Side-chain changes in a minibinder against a Zobellella metal-binding protein

The target is a metal-binding protein from Zobellella.

Target sequence: MVQQRRLFNPETEMTHAHDLLHTLLAHARPVPATHIHAFVAERFGKAARFCTCSHQDLSLDELLPIMQAKGKLVLTEQGWQLNFAEVCAH

Starting binder sequence: GKLLSGPPEITVERNPKNNLALIKMIVPDENGVEQVAGVLLDLKKKDGRAKFFFNGGKLQEMTFEEVEEEMKKRFSKRNVRRFMEALMEVLRQQ

Here is the predicted structure of the unmutated complex.
């Protein structure tokens, strides 16, 4: 992430984890583990921070294990993919 | 523009816990690059609407007629028919 602001920046927008889940849902194939950072940066920006209902201000590297532990995402040899069985109607 | 007429791969995934269905159609373009469209359905709503997406774009709620119109902008008549048939079959199975 490119440092651009003070530590306490109230204008920092966070991306909710559901937006990443929906983006993966709408993608054709699993995203290889070697490409997931570029994939996310292209769609949400290099500086994206993520949140969930119970977590705030996450990097992608922090978000992915959380989503995996909750069963929302699966990492296979083909890459990261959405586990549709665990998608909420929101 | 050039309509996507390659051979389609259509998948249906269900989430019975939340009464959702996901229908995707993947079609390779002239360069072999996979293009995808689909809908997310809330099977409890029964309101003739779905959330449409194309190539990882935002999910956009619209009527089934509007979904068909969006599909016609991008895919051959045969591929649109195949997709709409899959959508109707999912609805009939409810």
């Amino acid at each position: 992430m490119v440092q651009q602001r003070r530590l306490f920046n109230p204008e920092t927008e966070m991306t909710h984890a559901h937006d990443l889940l929906h983006t993966l849902l709408a993608h054709a194939r699993p995203v290889p583990a070697t490409h997931i950072h570029a994939f996310v940066a292209e769609r949400f920006g290099k500086a994206a921070r993520f949140c969930t209902c119970s977590h705030q201000d996450l990097s992608l590297d922090e978000l992915l294990p959380i989503m995996q532990a909750k069963g929302k995402l699966v990492l296979t040899e083909q890459g990261w993919q959405l586990n549709f069985a665990e998608v909420c109607a929101h | 523009g050039k309509l996507l007429s390659g051979p389609p791969e259509i998948t249906v995934e269900r989430n019975p816990k939340n009464n959702l269905a996901l229908i995707k159609m993947i079609v390779p373009d002239e360069n072999g690059v996979e293009q995808v469209a689909g809908v997310l359905l809330d099977l409890k709503k029964k309101d003739g609407r779905a959330k449409f997406f194309f190539n990882g774009g935002k999910l956009q709620e619209m009527t089934f007629e509007e979904v068909e119109e969006e599909m016609k902008k991008r895919f051959s008549k045969r591929n649109v028919r195949r997709f709409m048939e899959a959508l109707m079959e999912v609805l009939r199975q409810q």

All structures and outcomes here come from computational predictions of the binding interface, not from measurement.

In the first trial, L20P is predicted to underperform the starting design, which remains our reference, the best design so far. Leu20, on the binder's second strand, lies against the target's Phe84, Val87 and Ala89. Proline loses Val87, and new contacts from binder Asp42 and Lys51 to the target's C-terminus do not compensate. Proline has less reach and no backbone NH, so it probably suits neither the hydrophobic patch nor the strand.

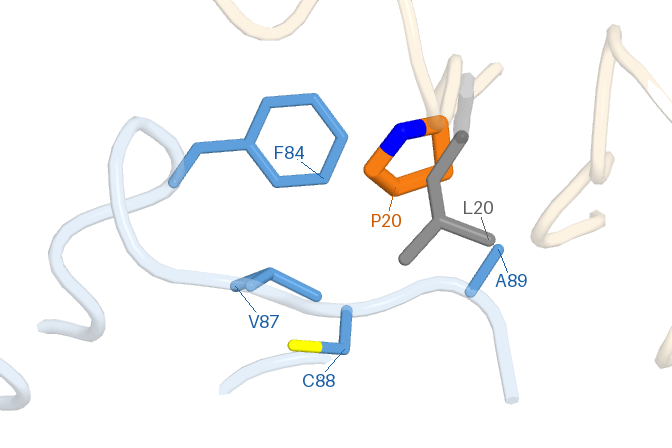
L20P, with the old side chain in gray, the new one in orange and target Phe84, Val87, Cys88 and Ala89 in blue. Each close-up shows one of several predicted models, with close polar atoms joined by dashes; some don't hold up in repeat predictions, and the text doesn't count them.

I26L+L40W, on the second and third strands, disfavors predicted binding. Binder Leu26 keeps target Ala28 but gives up Arg29, against which binder Glu34 also stops packing. Where Leu40 touches only target Phe84, tryptophan adds His22, Leu25 and Val87. The broader footprint does not make a better design, though either change could be responsible.

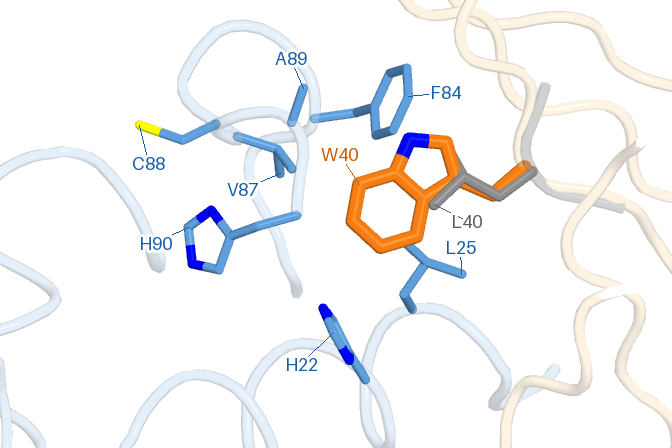
L40W among target His22, Leu25, Phe84 and Val87.

With N18I, modelled binding weakens. Asn18, in a binder loop, hydrogen-bonds to the backbone of target Val87, whereas isoleucine can only rest against Cys88 and Ala89. Nonpolar contact seems a poor exchange for a polar partner to that backbone.

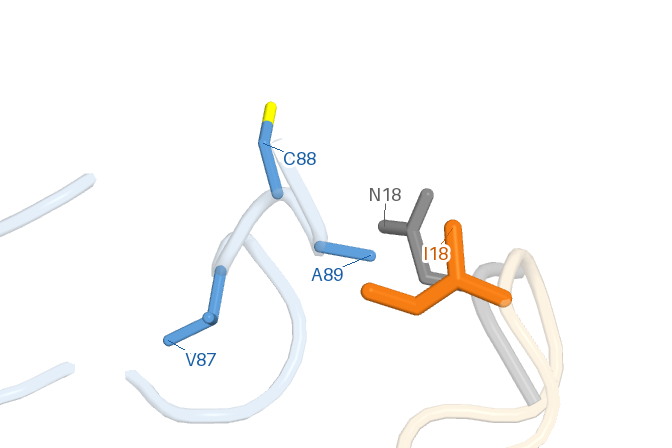
N18I beside target Val87, Cys88 and Ala89.

I read L20A+G56S as a predicted loss for binding. The short Ala20 retains only target Phe84, dropping Val87 and Ala89. In another binder loop, Gly56 makes a main-chain hydrogen bond with target Ala26, while serine finds no stable contact. Two parts of the interface thin out together, so I cannot divide the cost between them.

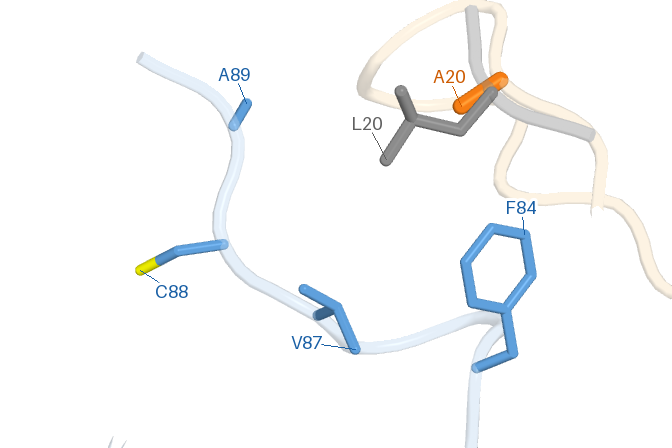
L20A with target Phe84, Val87 and Ala89.

Set against the reference, A21W comes out ahead in the prediction and is carried forward. This second-strand position only grazes target Phe84, whether alanine or tryptophan. Nearby, binder Pro16 picks up target Ala85 and binder Asn18 picks up Ala89, while binder Leu20 loses Phe84. The large ring may act indirectly on the neighbouring loop, but the contacts do not really explain the gain.

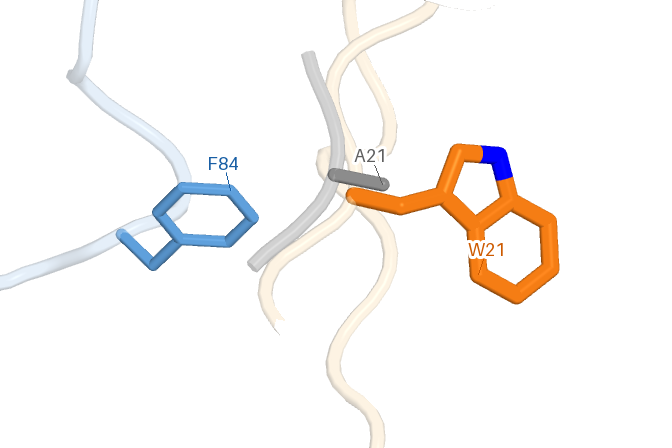
A21W near target Phe84.

On this new reference, V36L+G56F strongly disfavors computed binding. Leu36, on the binder's third strand, adds target Ala26 to valine's contacts with His27 and Ala28. Phe56 lies against target His27, Phe39 and Arg43, but glycine's main-chain bond to Ala26 is gone. That lost bond, or crowding from two larger side chains, may outweigh the extra packing.

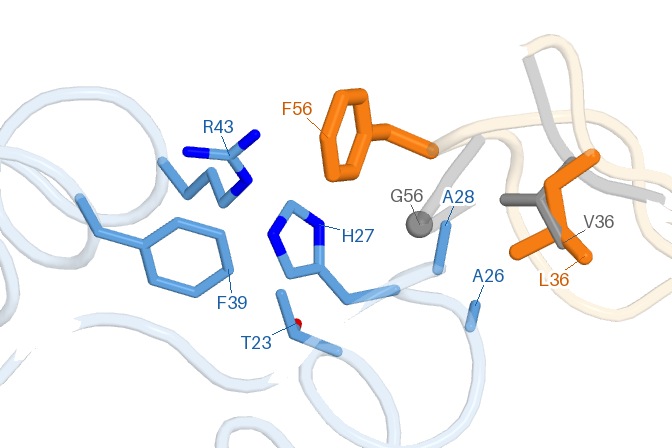
V36L+G56F with target Ala26, His27, Ala28, Phe39 and Arg43.

With L40H, predicted binding weakens sharply. Histidine touches target Leu25 in place of Phe84, while binder Leu20 loses target Val87 and binder Val36 loses His27. A polar imidazole is probably badly accommodated among these hydrophobic side chains, where leucine fits without needing a hydrogen-bond partner.

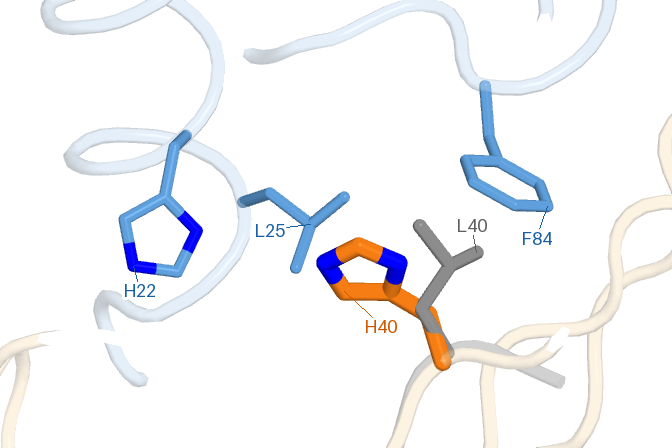
L40H with target His22, Leu25 and Phe84.

P16I+G56L amounts to a large loss in the model. Binder Pro16 rests on target Ala85, but isoleucine makes no lasting contact from that loop position. Leu56 trades the main-chain bond to target Ala26 for packing against Thr23. Both changes remove residues with distinctive backbone preferences, so either loop may suffer.

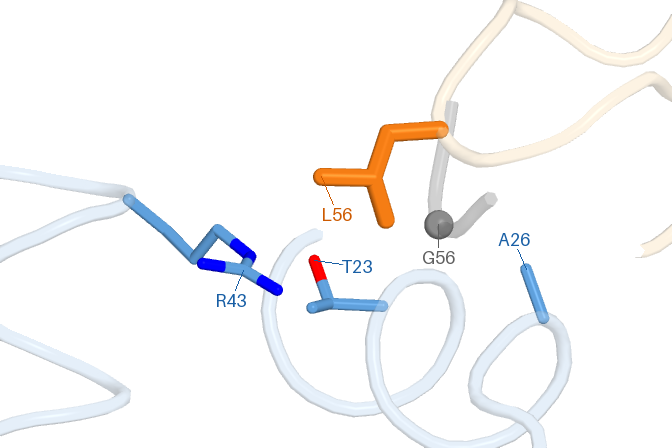
G56L near target Thr23, Ala26 and Arg43.

E13Q+I26E is predicted to fall far short of the reference. On the binder's first strand, Gln13 lies against target Phe84 just as glutamate does. Glu26, however, hardly reaches target Ala28, which isoleucine covers, and binder Glu9 and Glu34 both lose their salt bridges to target Arg29. I suspect a third carboxylate upsets that arrangement, although the pair of changes leaves this unproven.

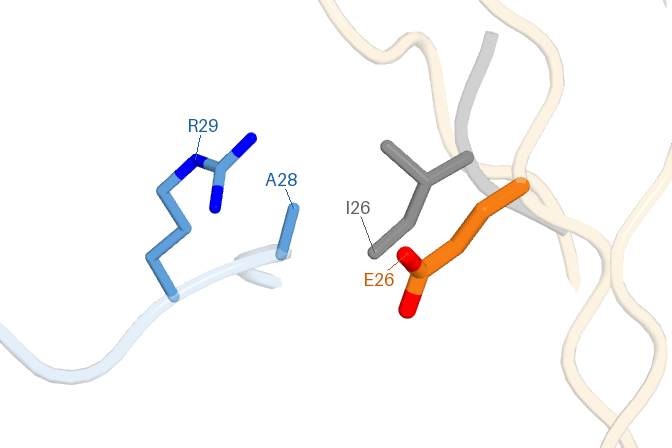
I26E beside target Ala28 and Arg29.

N18R works against binding in the prediction. Arginine only brushes target Val87, Cys88 and Ala89, giving up asparagine's hydrogen bond to the Val87 backbone and its packing on Ala89. Binder Pro16 also leaves target Ala85. Two very different replacements now lose the same bond, which suggests that the short amide has the reach this spot needs.

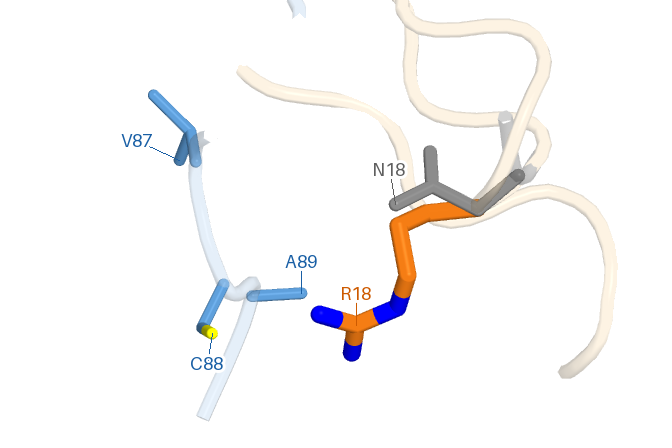
N18R with target Val87, Cys88 and Ala89.

With E34Y+L59S, computed binding drops steeply. Glu34, on the binder's third strand, both packs against target Arg29 and pairs with its charge, whereas the neutral tyrosine settles on Ala28. In a binder loop, Ser59 scarcely reaches target His22, which leucine contacts. The main-chain bond from binder Gly56 to target Ala26 disappears too, leaving several plausible causes.

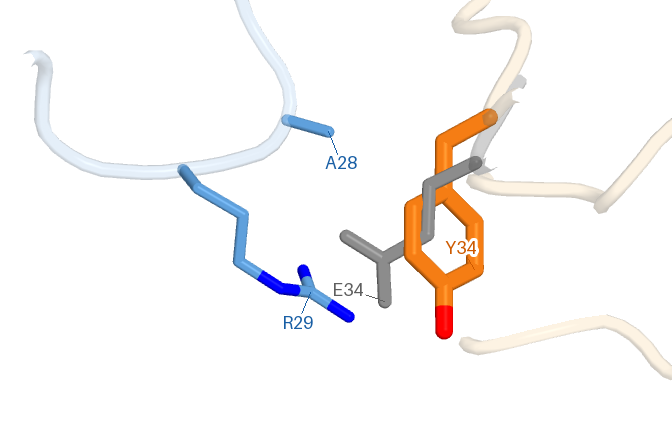
E34Y next to target Ala28 and Arg29.

I count K17N+G56Y as a predicted gain, and both changes join A21W in the reference. Binder loop residue 17 exchanges a salt bridge with target Glu86 for a hydrogen bond to the Ala85 backbone. Tyr56 gives up glycine's main-chain bond but spreads over target Thr23, Ala26, His27 and Arg43 and hydrogen-bonds to His27, while the backbone of binder Gly57 gains a bond to target His22. Glycine is therefore not indispensable at 56. Tyrosine's mix of packing and hydrogen bonding may set it apart from serine, phenylalanine and leucine, but each comes with a different second change, and Asn17 could equally carry this gain.

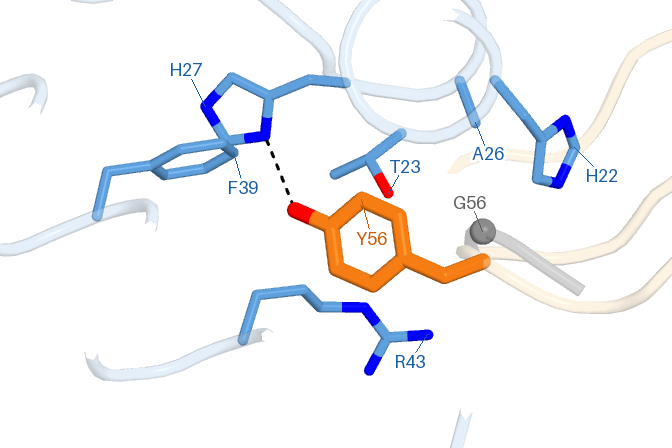
G56Y, with the old binder laid onto the new pose, among target His22, Thr23, Ala26, His27 and Arg43.

L20W+K24R is predicted to underperform the updated reference by a wide margin. Here binder Leu20 touches target Phe84, Val87 and Ala89, and tryptophan keeps only Ala89. Lys24, also on the binder's second strand, hydrogen-bonds to the backbone of target Leu25 and His27. Arginine retains the Leu25 bond and leans on Ala28, but loses His27. Both larger side chains appear to fit less exactly.

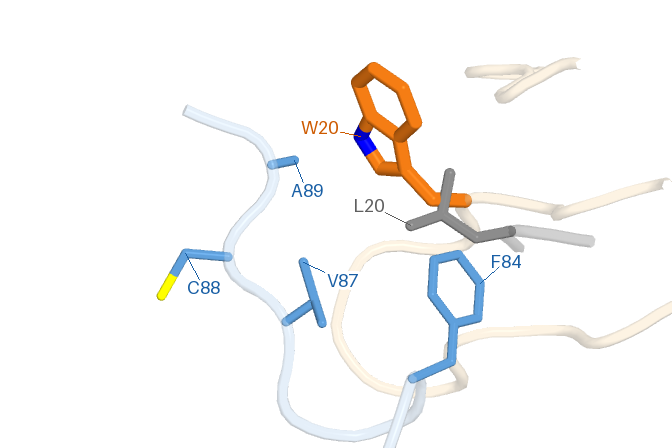
L20W with target Phe84, Val87 and Ala89.

L20I heavily disfavors modelled binding. Isoleucine only skims target Phe84, and the pose shifts. Binder Asn15 loses its bonds to the backbone of target Phe84 and Val87, while binder Val12 pairs with the Val87 main chain and binder Glu13 meets Ala85 and Glu86. Since leucine and isoleucine are alike in size and hydrophobicity, the position of the branch probably matters.

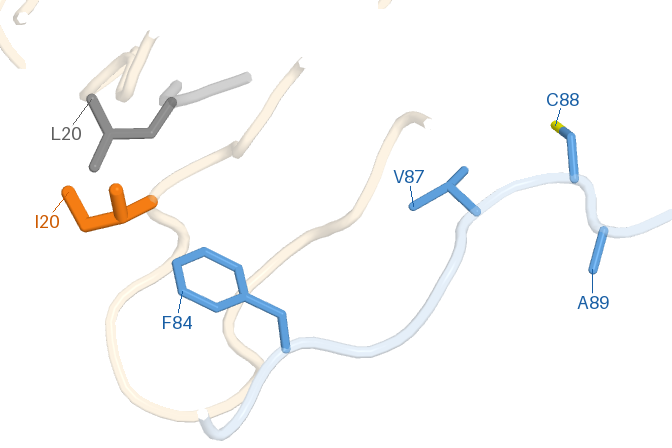
L20I near target Phe84, Val87 and Ala89.

With E9Q+L20W, binding is expected to weaken. Neutralizing Glu9, on the binder's first strand, removes its salt bridge to target Arg29, and Trp20 this time holds only target Val87. The two effects cannot be separated, but in neither appearance does tryptophan span the patch as leucine does.

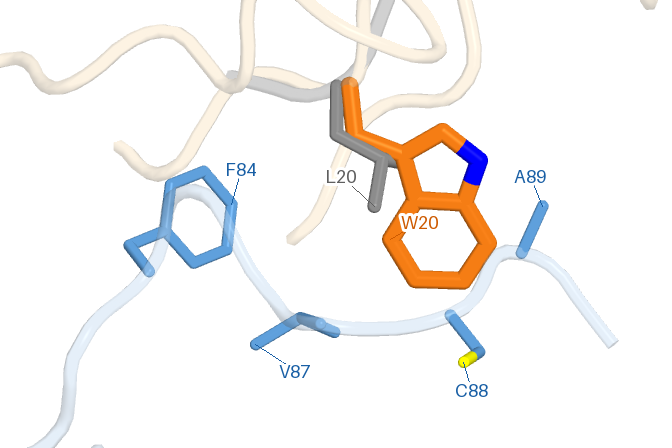
L20W alongside target Phe84, Val87, Cys88 and Ala89.

As I see it, N15Q is a major predicted loss. From its loop, binder Asn15 hydrogen-bonds to the backbone of target Phe84 and Val87 and lies against Phe84 and Ala85. Glutamine keeps only the Phe84 packing. The pose shifts, and binder Pro16, Asn17 and Asn18 lose their holds on target Ala85 and Val87. One extra methylene apparently puts the whole loop out of register.

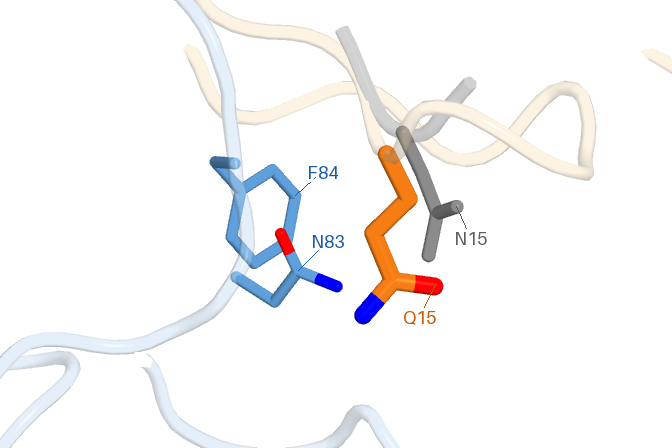
N15Q, with the old binder laid onto the new pose, beside target Asn83 and Phe84.

F53P ranks far below the reference in the prediction. Phe53, on the binder's fourth strand, covers target Leu25 and Ala26, while proline reaches only Ala26. Binder Tyr56 also loses its packing on target Ala26 and its bond to His27, and a new salt bridge from binder Lys58 to target Asp19 does not make up the difference. Besides removing the ring, proline probably distorts the strand leading into that loop.

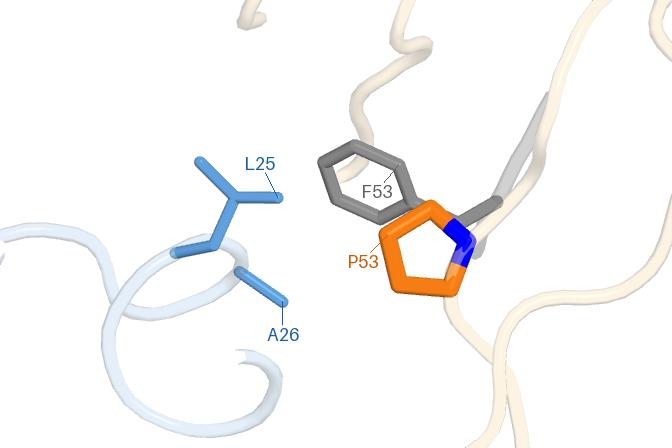
F53P with target Leu25 and Ala26.

The best design overall carries A21W+K17N+G56Y. It is predicted to bind better than the starting design, and its interface is modelled with confidence.

Final binder sequence: GKLLSGPPEITVERNPNNNLWLIKMIVPDENGVEQVAGVLLDLKKKDGRAKFFFNYGKLQEMTFEEVEEEMKKRFSKRNVRRFMEALMEVLRQQ

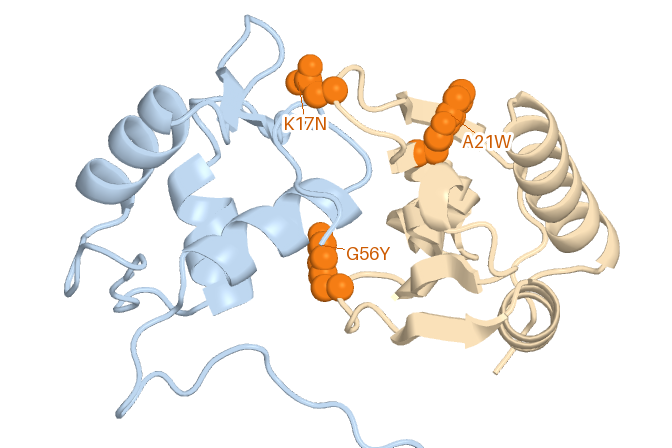
The final complex, with the target in pale blue, the binder in pale orange and the side chains that differ from the start as orange spheres.

The predictions favor a binder that meets the target's C-terminal loop with short amides for its backbone and well-fitted hydrophobic groups for its side chains. Binder Asn15, Asn17 and Asn18 supply the hydrogen bonds, and Leu20, Leu22 and Leu40 gather around target Phe84. Single changes support keeping asparagine at 15 and 18 and leucine at 20 and 40, and placing tryptophan at 21, although it makes little direct contact.

Along the target's stretch from His22 to Arg29, the predictions favor an aromatic binder Phe53 over the helix. With less certainty, because the evidence comes from paired changes, they favor binder Tyr56 and Leu59 beside it, Lys24 bonding to the target backbone, Ile26 and Val36 against target Ala28, and acidic side chains at 9 and 34 for target Arg29. They argue against proline in the contacting strands, polar groups at the hydrophobic positions, lengthening Asn15, and bulk that adds contact while displacing a hydrogen bond or salt bridge without supplying another.